The binder covered a short loop of aspartate, histidine and isoleucine on a bacterial translation elongation factor-like protein, together with the neighbouring face of β-strands and the polar loops at its rim. It was an antibody Fv. All structures and binding outcomes here were predicted by computation, and none came from an assay.

Target sequence: MAETKVGTIKHYYDHIGVGVLEVSKTVKVGDKIHLKGKVTDFTQEVSSMQSEHKDIDSAKAKEIVGLKTDQQVEEKDEVFKVG

Starting design: VH: QVQLVQSGAEVKKPGASVKVSCKASGYTSTKYTIHWVRQAPGQGLEWMGRIIFDDGYTKYAPRLQDRVTMTRDTSTSTVYMELSSLRSEDTAVYYCARFGAFTPNGMDVWGQGTTVTVSS VL: DVVMTQSPLSLPVTLGQPASISCKSSQSLLDGVGNSLLNWFQQRPGQSPRRLIYKASNRSSGVPDRFSGSGSGTDFTLKISRVEAEDVGVYYCMQSLQTPLTFGQGTRLEIK

Predicted structure:
């Protein structure tokens, strides 16, 4: 499957299950993403994102958004859109 | 508007289990996280764990992870905390508190507390 | 675990005088975007805790402006500019950077 990098995890809030995603290419709710890092390797659907305390459907390059993650992630983990 | 309402006081014997409920109301999203914090008489606050309401995923304080279980019922917007193998040291007021969706500095809403007394 | 250390643990104060409470963490509470995830709570006798301050210095809605928070990283302070009788209670700092979430030991504020 072709994968396109869409961002990098800047921080993870494990007490709420949210990664801070610095976006490099557009990512949307419903996209299939692959999160990869030193110990991280899993896929999920983008179920929820938020910017400035509001739910968003799409995040664009240069934005920093909250991403609901299905599993723990770490700083510097890379996020790829699958397909 | 947002409220957390807990079940009533409990008296238990050592070795028993207790299950405390925390019902959320006034919240329009299911993407919140419920945390449990307890306070023994005259003592400070101890974090016990949390459950992400949306997916039911839990994380527990390492000191309690062998004895605590948290579950939720999506149809009633209720979270449960069960503590097993009770000891006298578990005598405390048990609070639930909420983190909103994507809000890492939460706990601005607390339940009223549930007193659990463990005595022989 | 992040250890949170408060001082003083007991704080008798004369009505109308300022009060100051220190909280130190065993590691930086800065998240990856520059916020210090340090919270202050007040617990009045017989009540649930109430959040006063989040992100080190932001007052929660409904909290009087005589309460202020400051600090960053590892060293934090809660100040009450003029103590009132209703301020009696125990004050806790809490870090929300990582689990397990941890509280300071508490500072008991009393009117002397």
């Amino acid at each position: 499957m072709a994968e396109t990098k869409v961002g990098t995890i800047k921080h993870y809030y494990d007490h709420i299950g949210v990664g801070v995603l610095e976006v490099s290419k557009t990512v949307k709710v419903g996209d299939k993403i692959h999160l990869k890092g030193k110990v991280t390797d899993f896929t999920q659907e983008v179920s929820s994102m938020q910017s400035e305390h509001k739910d968003i459907d799409s995040a664009k390059a240069k934005e920093i958004v909250g991403l609901k993650t299905d599993q723990q992630v770490e700083e510097k983990d890379e996020v790829f859109k699958v397909g | 508007q947002v409220q957390l309402v807990q079940s009533g006081a409990e008296v238990k014997k050592p070795g028993a289990s207790v299950k405390v409920s925390c019902k959320a109301s006034g919240y329009t999203s299911t993407k919140y996280t419920i945390h449990w914090v307890r306070q023994a008489p005259g003592q400070g606050l101890e974090w016990m764990g949390r459950i992400i309401f949306d997916d039911g995923y839990t994380k527990y304080a390492p000191r309690l992870q062998d004895r605590v279980t948290m579950t939720r019922d999506t149809s009633t917007s209720t979270v449960y905390m069960e503590l097993s193998s009770l000891r006298s040291e578990d005598t405390a007021v048990y609070y639930c508190a909420r983190f909103g969706a994507f809000t890492p500095n939460g706990m601005d809403v607390w339940g009223q507390g549930t007193t659990v007394t463990v005595s022989s | 675990d992040v250890v949170m250390t408060q001082s003083p643990l007991s704080l008798p104060v004369t009505l109308g005088q300022p009060a100051s409470i220190s909280c130190k963490s065993s590691q930086s509470l800065l998240d990856g975007v520059g916020n210090s995830l340090l919270n202050w709570f007040q617990q009045r006798p017989g009540q649930s805790p109430r959040r006063l301050i989040y992100k080190a210095s932001n007052r929660s809605s409904g909290v009087p402006d005589r309460f202020s928070g400051s600090g960053s990283g590892t060293d934090f302070t809660l100040k009450i500019s003029r103590v009132e009788a209703e301020d009696v209670g125990v004050y806790y700092c809490m870090q929300s950077l990582q689990t397990p979430l941890t509280f300071g030991q508490g500072t008991r504020l009393e009117i002397k």

Binder residues carry H: for the heavy chain or L: for the light chain, and unprefixed residues belong to the target. Numbering is sequential along each chain and follows no antibody scheme.

In the starting design, both chains gathered around the Asp14–His15–Ile16 loop. CDR-L1 lay against His11 and Tyr13, CDR-H3 reached across the strands, and CDR-H2 formed salt bridges with Asp14 and Lys68. Each candidate was made from the best design so far, and only improvements were carried forward.

The L:L37W candidate, modelled in complex with the target, was seemingly a far weaker binder. L:Leu37 in CDR-L1 had rested against the ring of Tyr13. With tryptophan there, the binder could not be placed reliably, so its new contacts were unknown. The much larger indole may not have fitted the space beside the tyrosine.

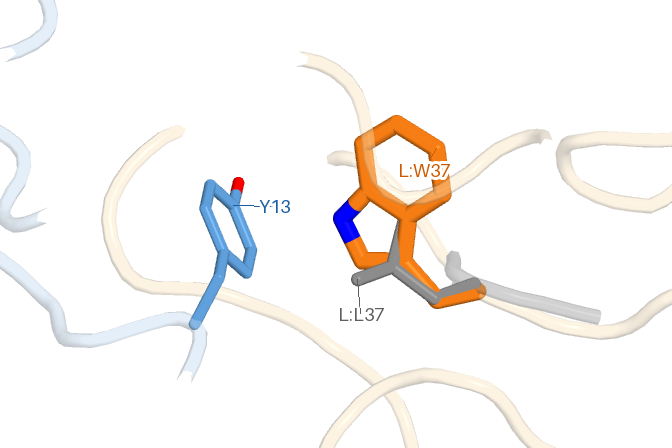
L:L37W beside Tyr13, with the old side chain in gray, the new one in orange and the target in blue. Throughout, dashed lines are the polar contacts of just the one model drawn; the discussion ignores those that don't recur across predictions.

For the binder in complex with the target, H:F99Y with L:D31Y was predicted to reduce affinity sharply. H:Phe99 in CDR-H3 had lain against His15 and Ile16, while L:Asp31 in CDR-L1 had contacted His11 and hydrogen-bonded to Tyr13. No dependable pose emerged. Both changes added bulk at existing contacts, and either could have caused crowding.

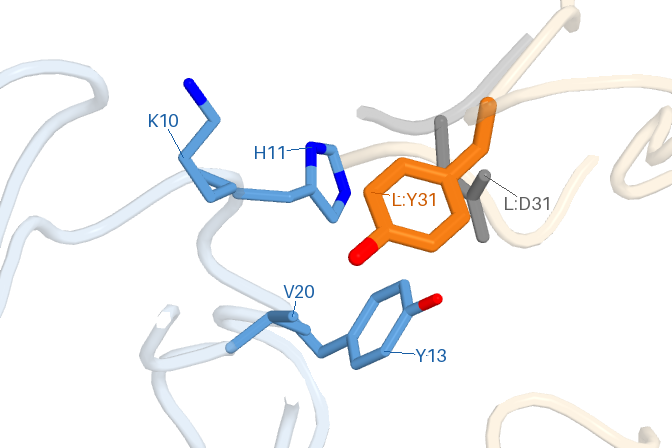
L:D31Y with Lys10, His11, Tyr13 and Val20.

In terms of predicted binding, H:I52Y was a large step backward from the best design so far. H:Ile52 in CDR-H2 had made a hydrophobic contact with Ile16, and the tyrosine left the arrangement of the complex uncertain. A long ring with a polar tip was probably a poor substitute for a compact aliphatic group.

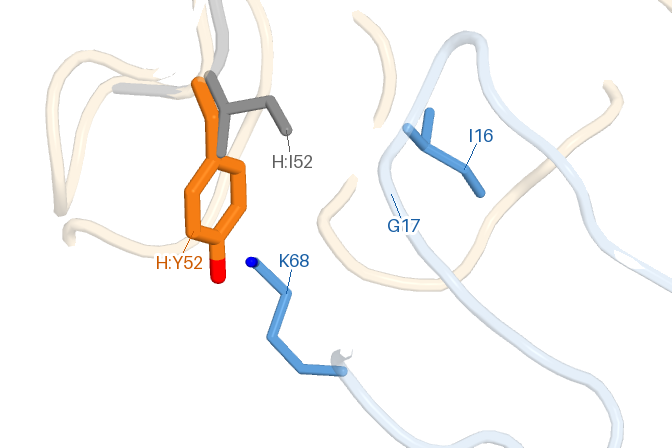
H:I52Y near Ile16, Gly17 and Lys68.

Modelled with the target, the candidate carrying H:F102L and L:D31S appeared to bind much more weakly. H:Phe102 in CDR-H3 had covered a strand patch made of Val18, Ser48, Met49, Gln50, Gly66, Leu67 and Lys68, and L:Asp31 had bonded to Tyr13. The new pose was too uncertain to interpret. Leucine may have covered less of the patch, or serine may have fallen short of Tyr13, but the effects could not be separated.

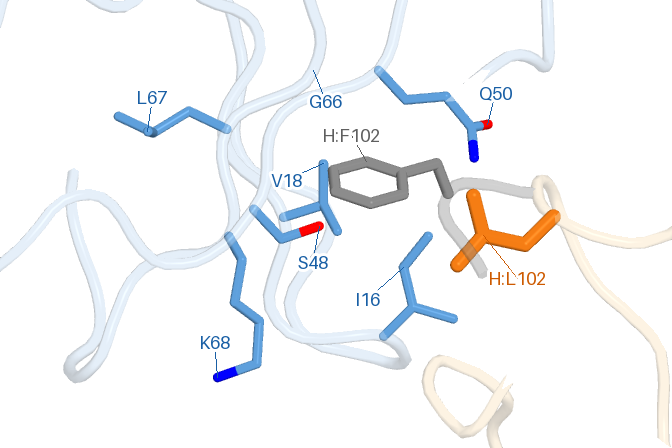
H:F102L laid onto the earlier design's pose, among Val18, Ser48, Gln50, Gly66, Leu67 and Lys68.

In the computed complex, H:A101Q was an affinity-enhancing change. H:Ala101 in CDR-H3 had only grazed Gln50, whereas glutamine lightly touched Ile16, Val18, Ser48 and Lys68. The longer, neutral side chain may have filled a partly polar gap between loop and strands, although such faint contacts did not fully explain the gain. The change was carried forward.

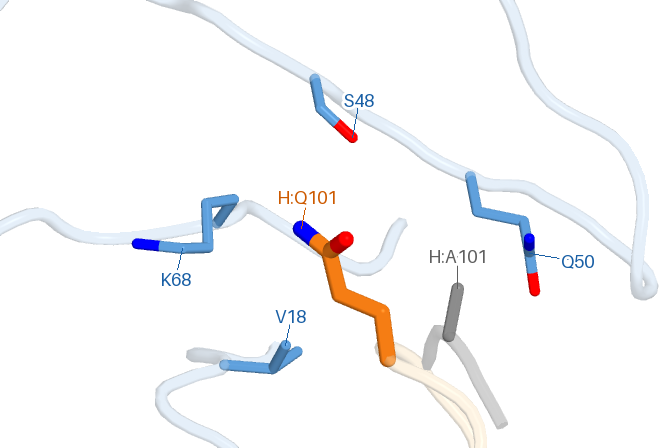
H:A101Q with Val18, Ser48, Gln50 and Lys68.

For predicted binding, L:T99Y was a major setback relative to the best design so far. L:Thr99 in CDR-L3 had sat against Asp14 and His15, hydrogen-bonding to Asp14 through both backbone and side chain. The candidate had no trustworthy placement on the target. Tyrosine also has a hydroxyl, but probably held it too far from the backbone to serve the same purpose.

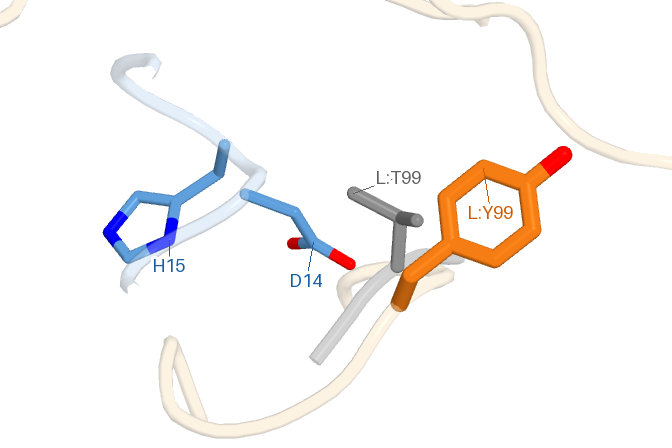
L:T99Y next to Asp14 and His15.

The H:Y57F candidate, modelled in the complex, seemed to bind about as well as the best design so far. H:Tyr57 in CDR-H2 had brushed Asp70, and phenylalanine settled more closely against it. The hydroxyl apparently contributed little at this rim position, and the change was not kept.

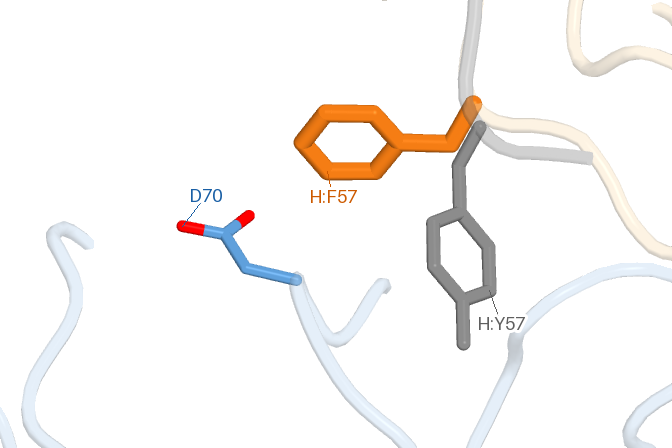
H:Y57F beside Asp70.

For the binder on its target, H:K31N was predicted to be an affinity-reducing change. In the best design so far, H:Lys31 in CDR-H1 formed a salt bridge with the target's Asp55, which the shorter, uncharged asparagine scarcely reached. Elsewhere, L:Leu97 gained contact with His11 while L:Gly32 lost its backbone hydrogen bond to it. The missing charge pair was the simplest explanation.

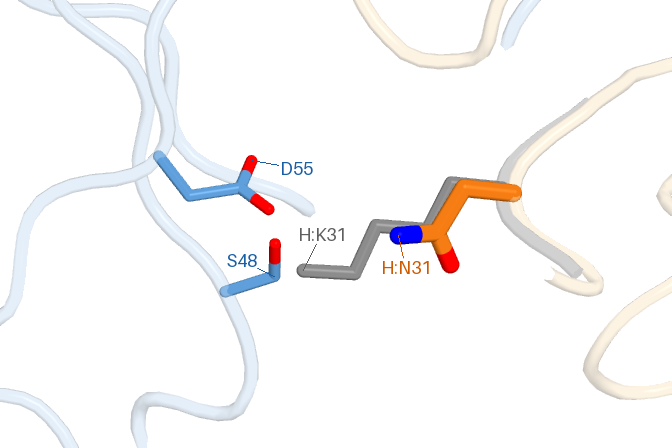
H:K31N with the target's Ser48 and Asp55.

In terms of computed binding, H:F99E with H:N105I was a step backward. In CDR-H3, H:Glu99 kept the contact with Ile16 and replaced ring packing against His15 with a hydrogen bond, while neither residue at H:105 steadily touched the target. H:Thr103 gained a hydrogen bond to His53. However, H:His35 and H:Pro104 lost their hydrogen bonds with His15, and H:Pro104 came away from Ile16. The new polar contacts apparently did not make up for a looser fit around the loop.

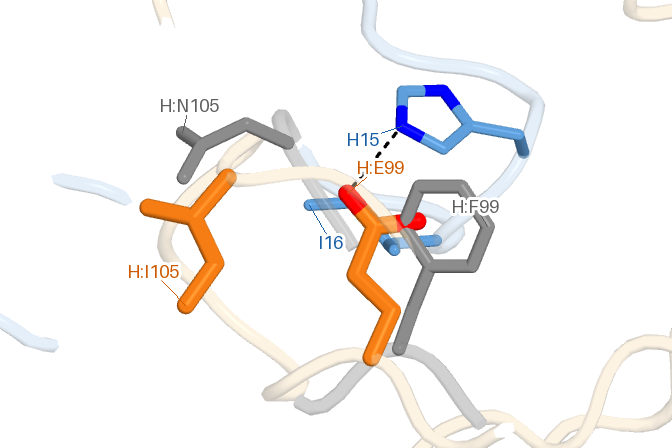
H:F99E and H:N105I with His15 and Ile16.

The H:T33V candidate, modelled in complex with the target, was seemingly a stronger binder. H:Thr33 in CDR-H1 had only skimmed His15 and Ile16, whereas valine nestled against Ile16. Exchanging a hydroxyl for a methyl group preserves the branched shape, so the gain probably came from giving Ile16 a nonpolar partner with little extra bulk. The change was kept.

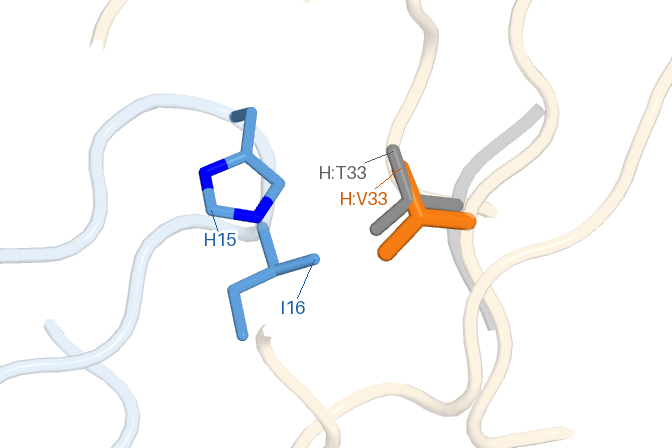
H:T33V near His15 and Ile16.

For the binder in the complex, H:Y57N with H:T103E was predicted to enhance affinity. H:Tyr57 had leaned on Asp70 in the preceding design, and asparagine made only marginal contact there. In CDR-H3, a faint touch between H:Thr103 and Ile16 gave way to a hydrogen bond between H:Glu103 and His53. Glutamate's reach and carboxylate plausibly suited that histidine, but neither change was tried alone. Both were carried forward.

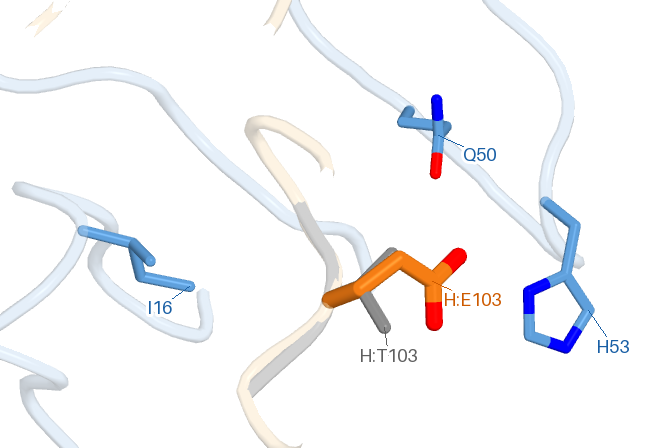
H:T103E with Ile16, Gln50 and His53.

In predicted binding, H:R50S fell far behind the best design so far. H:Arg50 in CDR-H2 had lain against His15 and hydrogen-bonded to the backbone of Asp14 and His15. Serine hardly reached His15, and the salt bridge from H:Lys59 to Asp14 also disappeared. Arginine's length and hydrogen-bond donors seemed to be what secured this stretch of backbone.

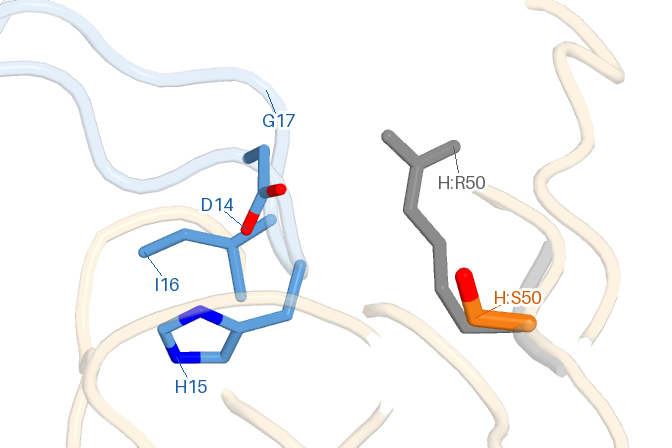
H:R50S beside Asp14, His15, Ile16 and Gly17.

The candidate combining H:N57K and H:P104S looked like a much weaker binder when modelled with the target. H:Lys57 came closer to Asp70 than asparagine had and hydrogen-bonded to its backbone. In CDR-H3, H:Ser104 retained proline's contact with Tyr13 and backbone bond to His15 but lost Ile16, and H:Arg50 lost its bond to the His15 backbone. Removing the rigid, nonpolar ring may have loosened the fit, though a cost from the lysine could not be excluded.

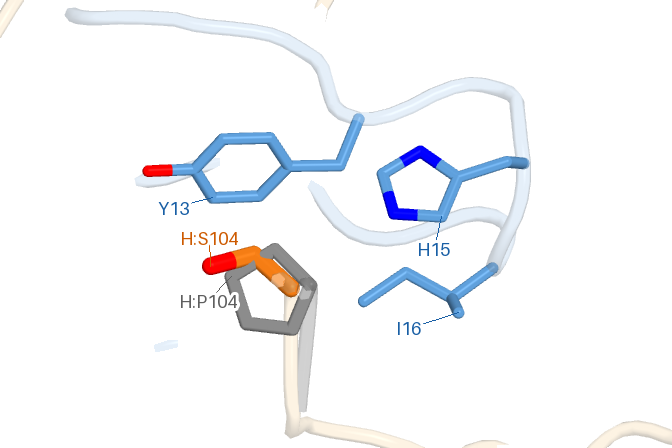
H:P104S with Tyr13, His15 and Ile16.

For the binder with its target, H:K31N plus H:F99G was computed to be strongly affinity-reducing. H:Lys31 had contacted the target's Asp55, and H:Phe99 had covered His15 and Ile16. No reliable complex was obtained. H:K31N alone had been a smaller setback in an earlier design, which suggested that glycine added to the damage, perhaps by leaving a cavity and making CDR-H3 more flexible.

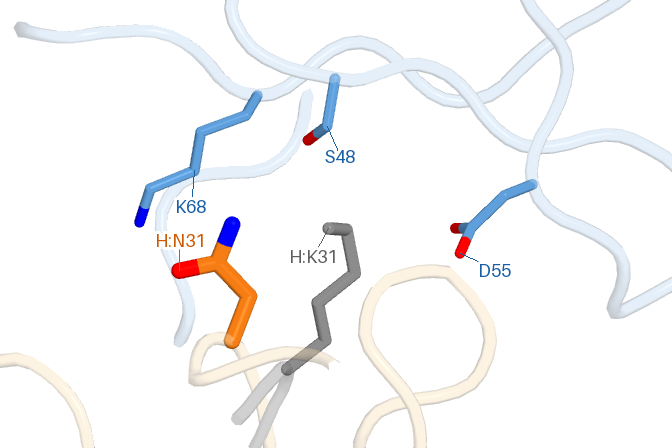
H:K31N with the target's Ser48, Asp55 and Lys68.

In terms of modelled binding, H:F102H was a long step backward. Histidine covered the same strand patch as H:Phe102, also touched Lys68 and added a hydrogen bond to Ser48, while L:Gly32 lost its backbone bond to His11. These contacts did not account for so large a drop. One possibility was that burying the more polar ring cost more in lost hydration than the new bond repaid.

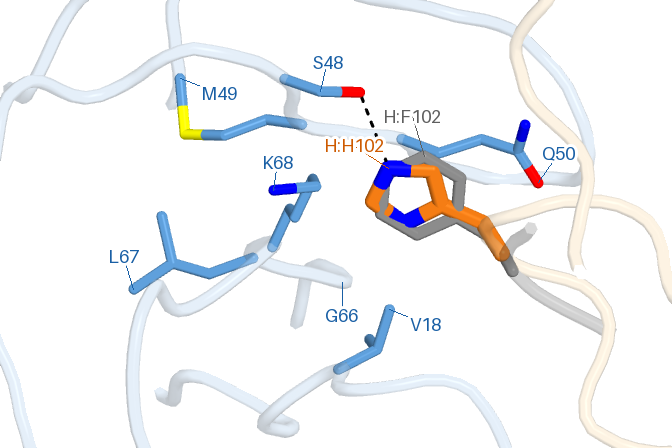
H:F102H among Val18, Ser48, Met49, Gln50, Gly66, Leu67 and Lys68.

The L:S96Y candidate, modelled on the target, was seemingly a far poorer binder. Like the serine in CDR-L3, tyrosine touched His15 and bonded to it through the backbone. The differences lay in the heavy chain: H:Glu103 gained packing against His53, but H:Arg50 and H:Pro104 lost their hydrogen bonds with His15, and H:Pro104 lost Ile16. The large ring may have shifted the target loop away from these partners.

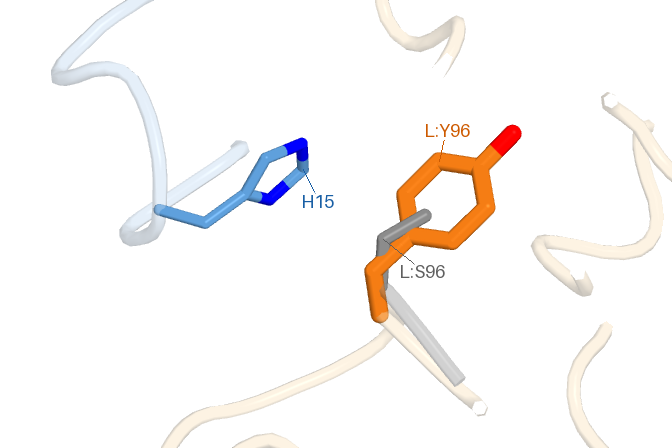
L:S96Y next to His15.

In the complex, H:R50V with H:G100L was expected to lower affinity greatly. Valine could not supply arginine's bonds to the loop backbone and only grazed His15, while H:Leu100 in CDR-H3 touched Ile16 as faintly as glycine had. H:Ile52 gained contact with Ile16, but H:His35 lost its bond to His15, L:Ser96 its packing there, and H:Lys31 its contact with Asp55. The result agreed with H:R50S, although leucine's share was unknown.

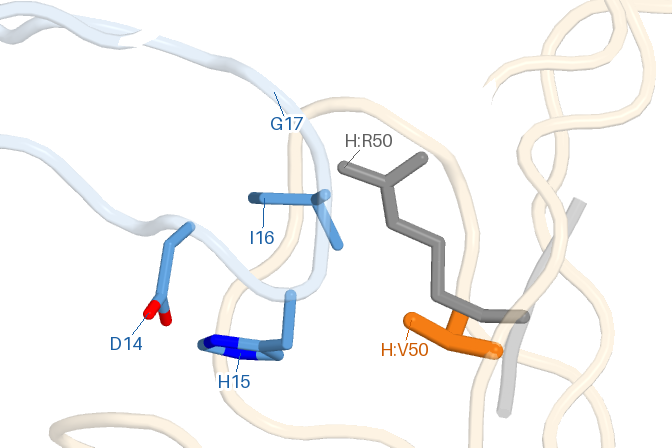
H:R50V with Asp14, His15, Ile16 and Gly17.

For predicted binding, L:L101Y was a large step down from the best design so far. L:Leu101 in CDR-L3 had rested against His15, and with tyrosine the binder's position could not be established. The closely surrounded histidine probably left no room for a larger neighbour.

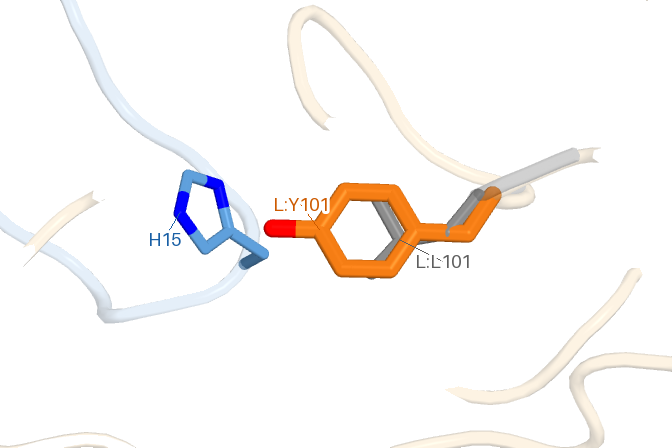
L:L101Y beside His15.

The best design overall carried H:T33V, H:Y57N, H:A101Q and H:T103E. It was predicted to bind far better than the starting design, and its interface was modelled with confidence. In that model, H:Val33 lay against Ile16, H:Gln101 hydrogen-bonded to the Ile16 backbone and rested on Lys68, and H:Glu103 bonded to His53.

Final design: VH: QVQLVQSGAEVKKPGASVKVSCKASGYTSTKYVIHWVRQAPGQGLEWMGRIIFDDGNTKYAPRLQDRVTMTRDTSTSTVYMELSSLRSEDTAVYYCARFGQFEPNGMDVWGQGTTVTVSS VL: DVVMTQSPLSLPVTLGQPASISCKSSQSLLDGVGNSLLNWFQQRPGQSPRRLIYKASNRSSGVPDRFSGSGSGTDFTLKISRVEAEDVGVYYCMQSLQTPLTFGQGTRLEIK

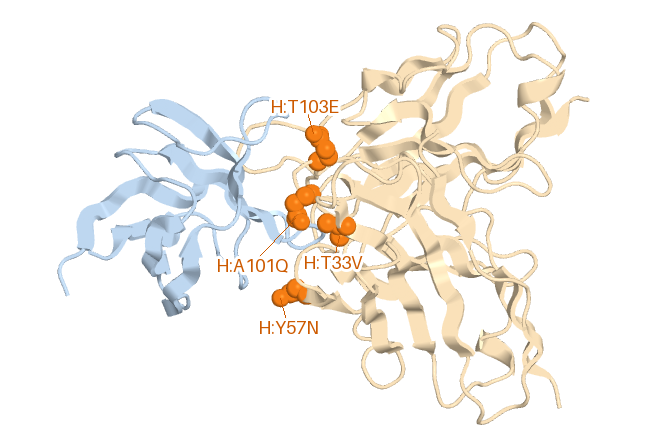
The whole final complex, with the target in pale blue, the binder in pale orange and the side chains that differ from the start as orange spheres.

Taken together, the predictions favored a close fit around the target's Asp14–His15–Ile16 loop. Its backbone was best served by a long hydrogen-bond donor, H:Arg50, alongside H:His35, while H:Lys59 and L:Thr99 engaged Asp14. Nonpolar side chains suited Ile16, most clearly H:Val33. H:Phe99 and H:Pro104 belonged to the same lining, although they were changed only in pairs with other positions. On the strands, the predictions preferred a nonpolar aromatic ring at H:102, with glutamine rather than alanine at H:101.

At the rim, they favored long charged side chains that reached a partner: H:Lys31 for the target's Asp55 and, less certainly, H:Glu103 for His53. Position H:57 appeared comparatively tolerant. The changes to avoid were large aromatics in place of the compact H:Ile52, L:Leu37, L:Ser96, L:Thr99 and L:Leu101, a short side chain at H:50, and a polar ring at H:102. An added hydrogen bond did not improve predicted binding when it came with a looser hold on the loop or a more polar cover over the strands.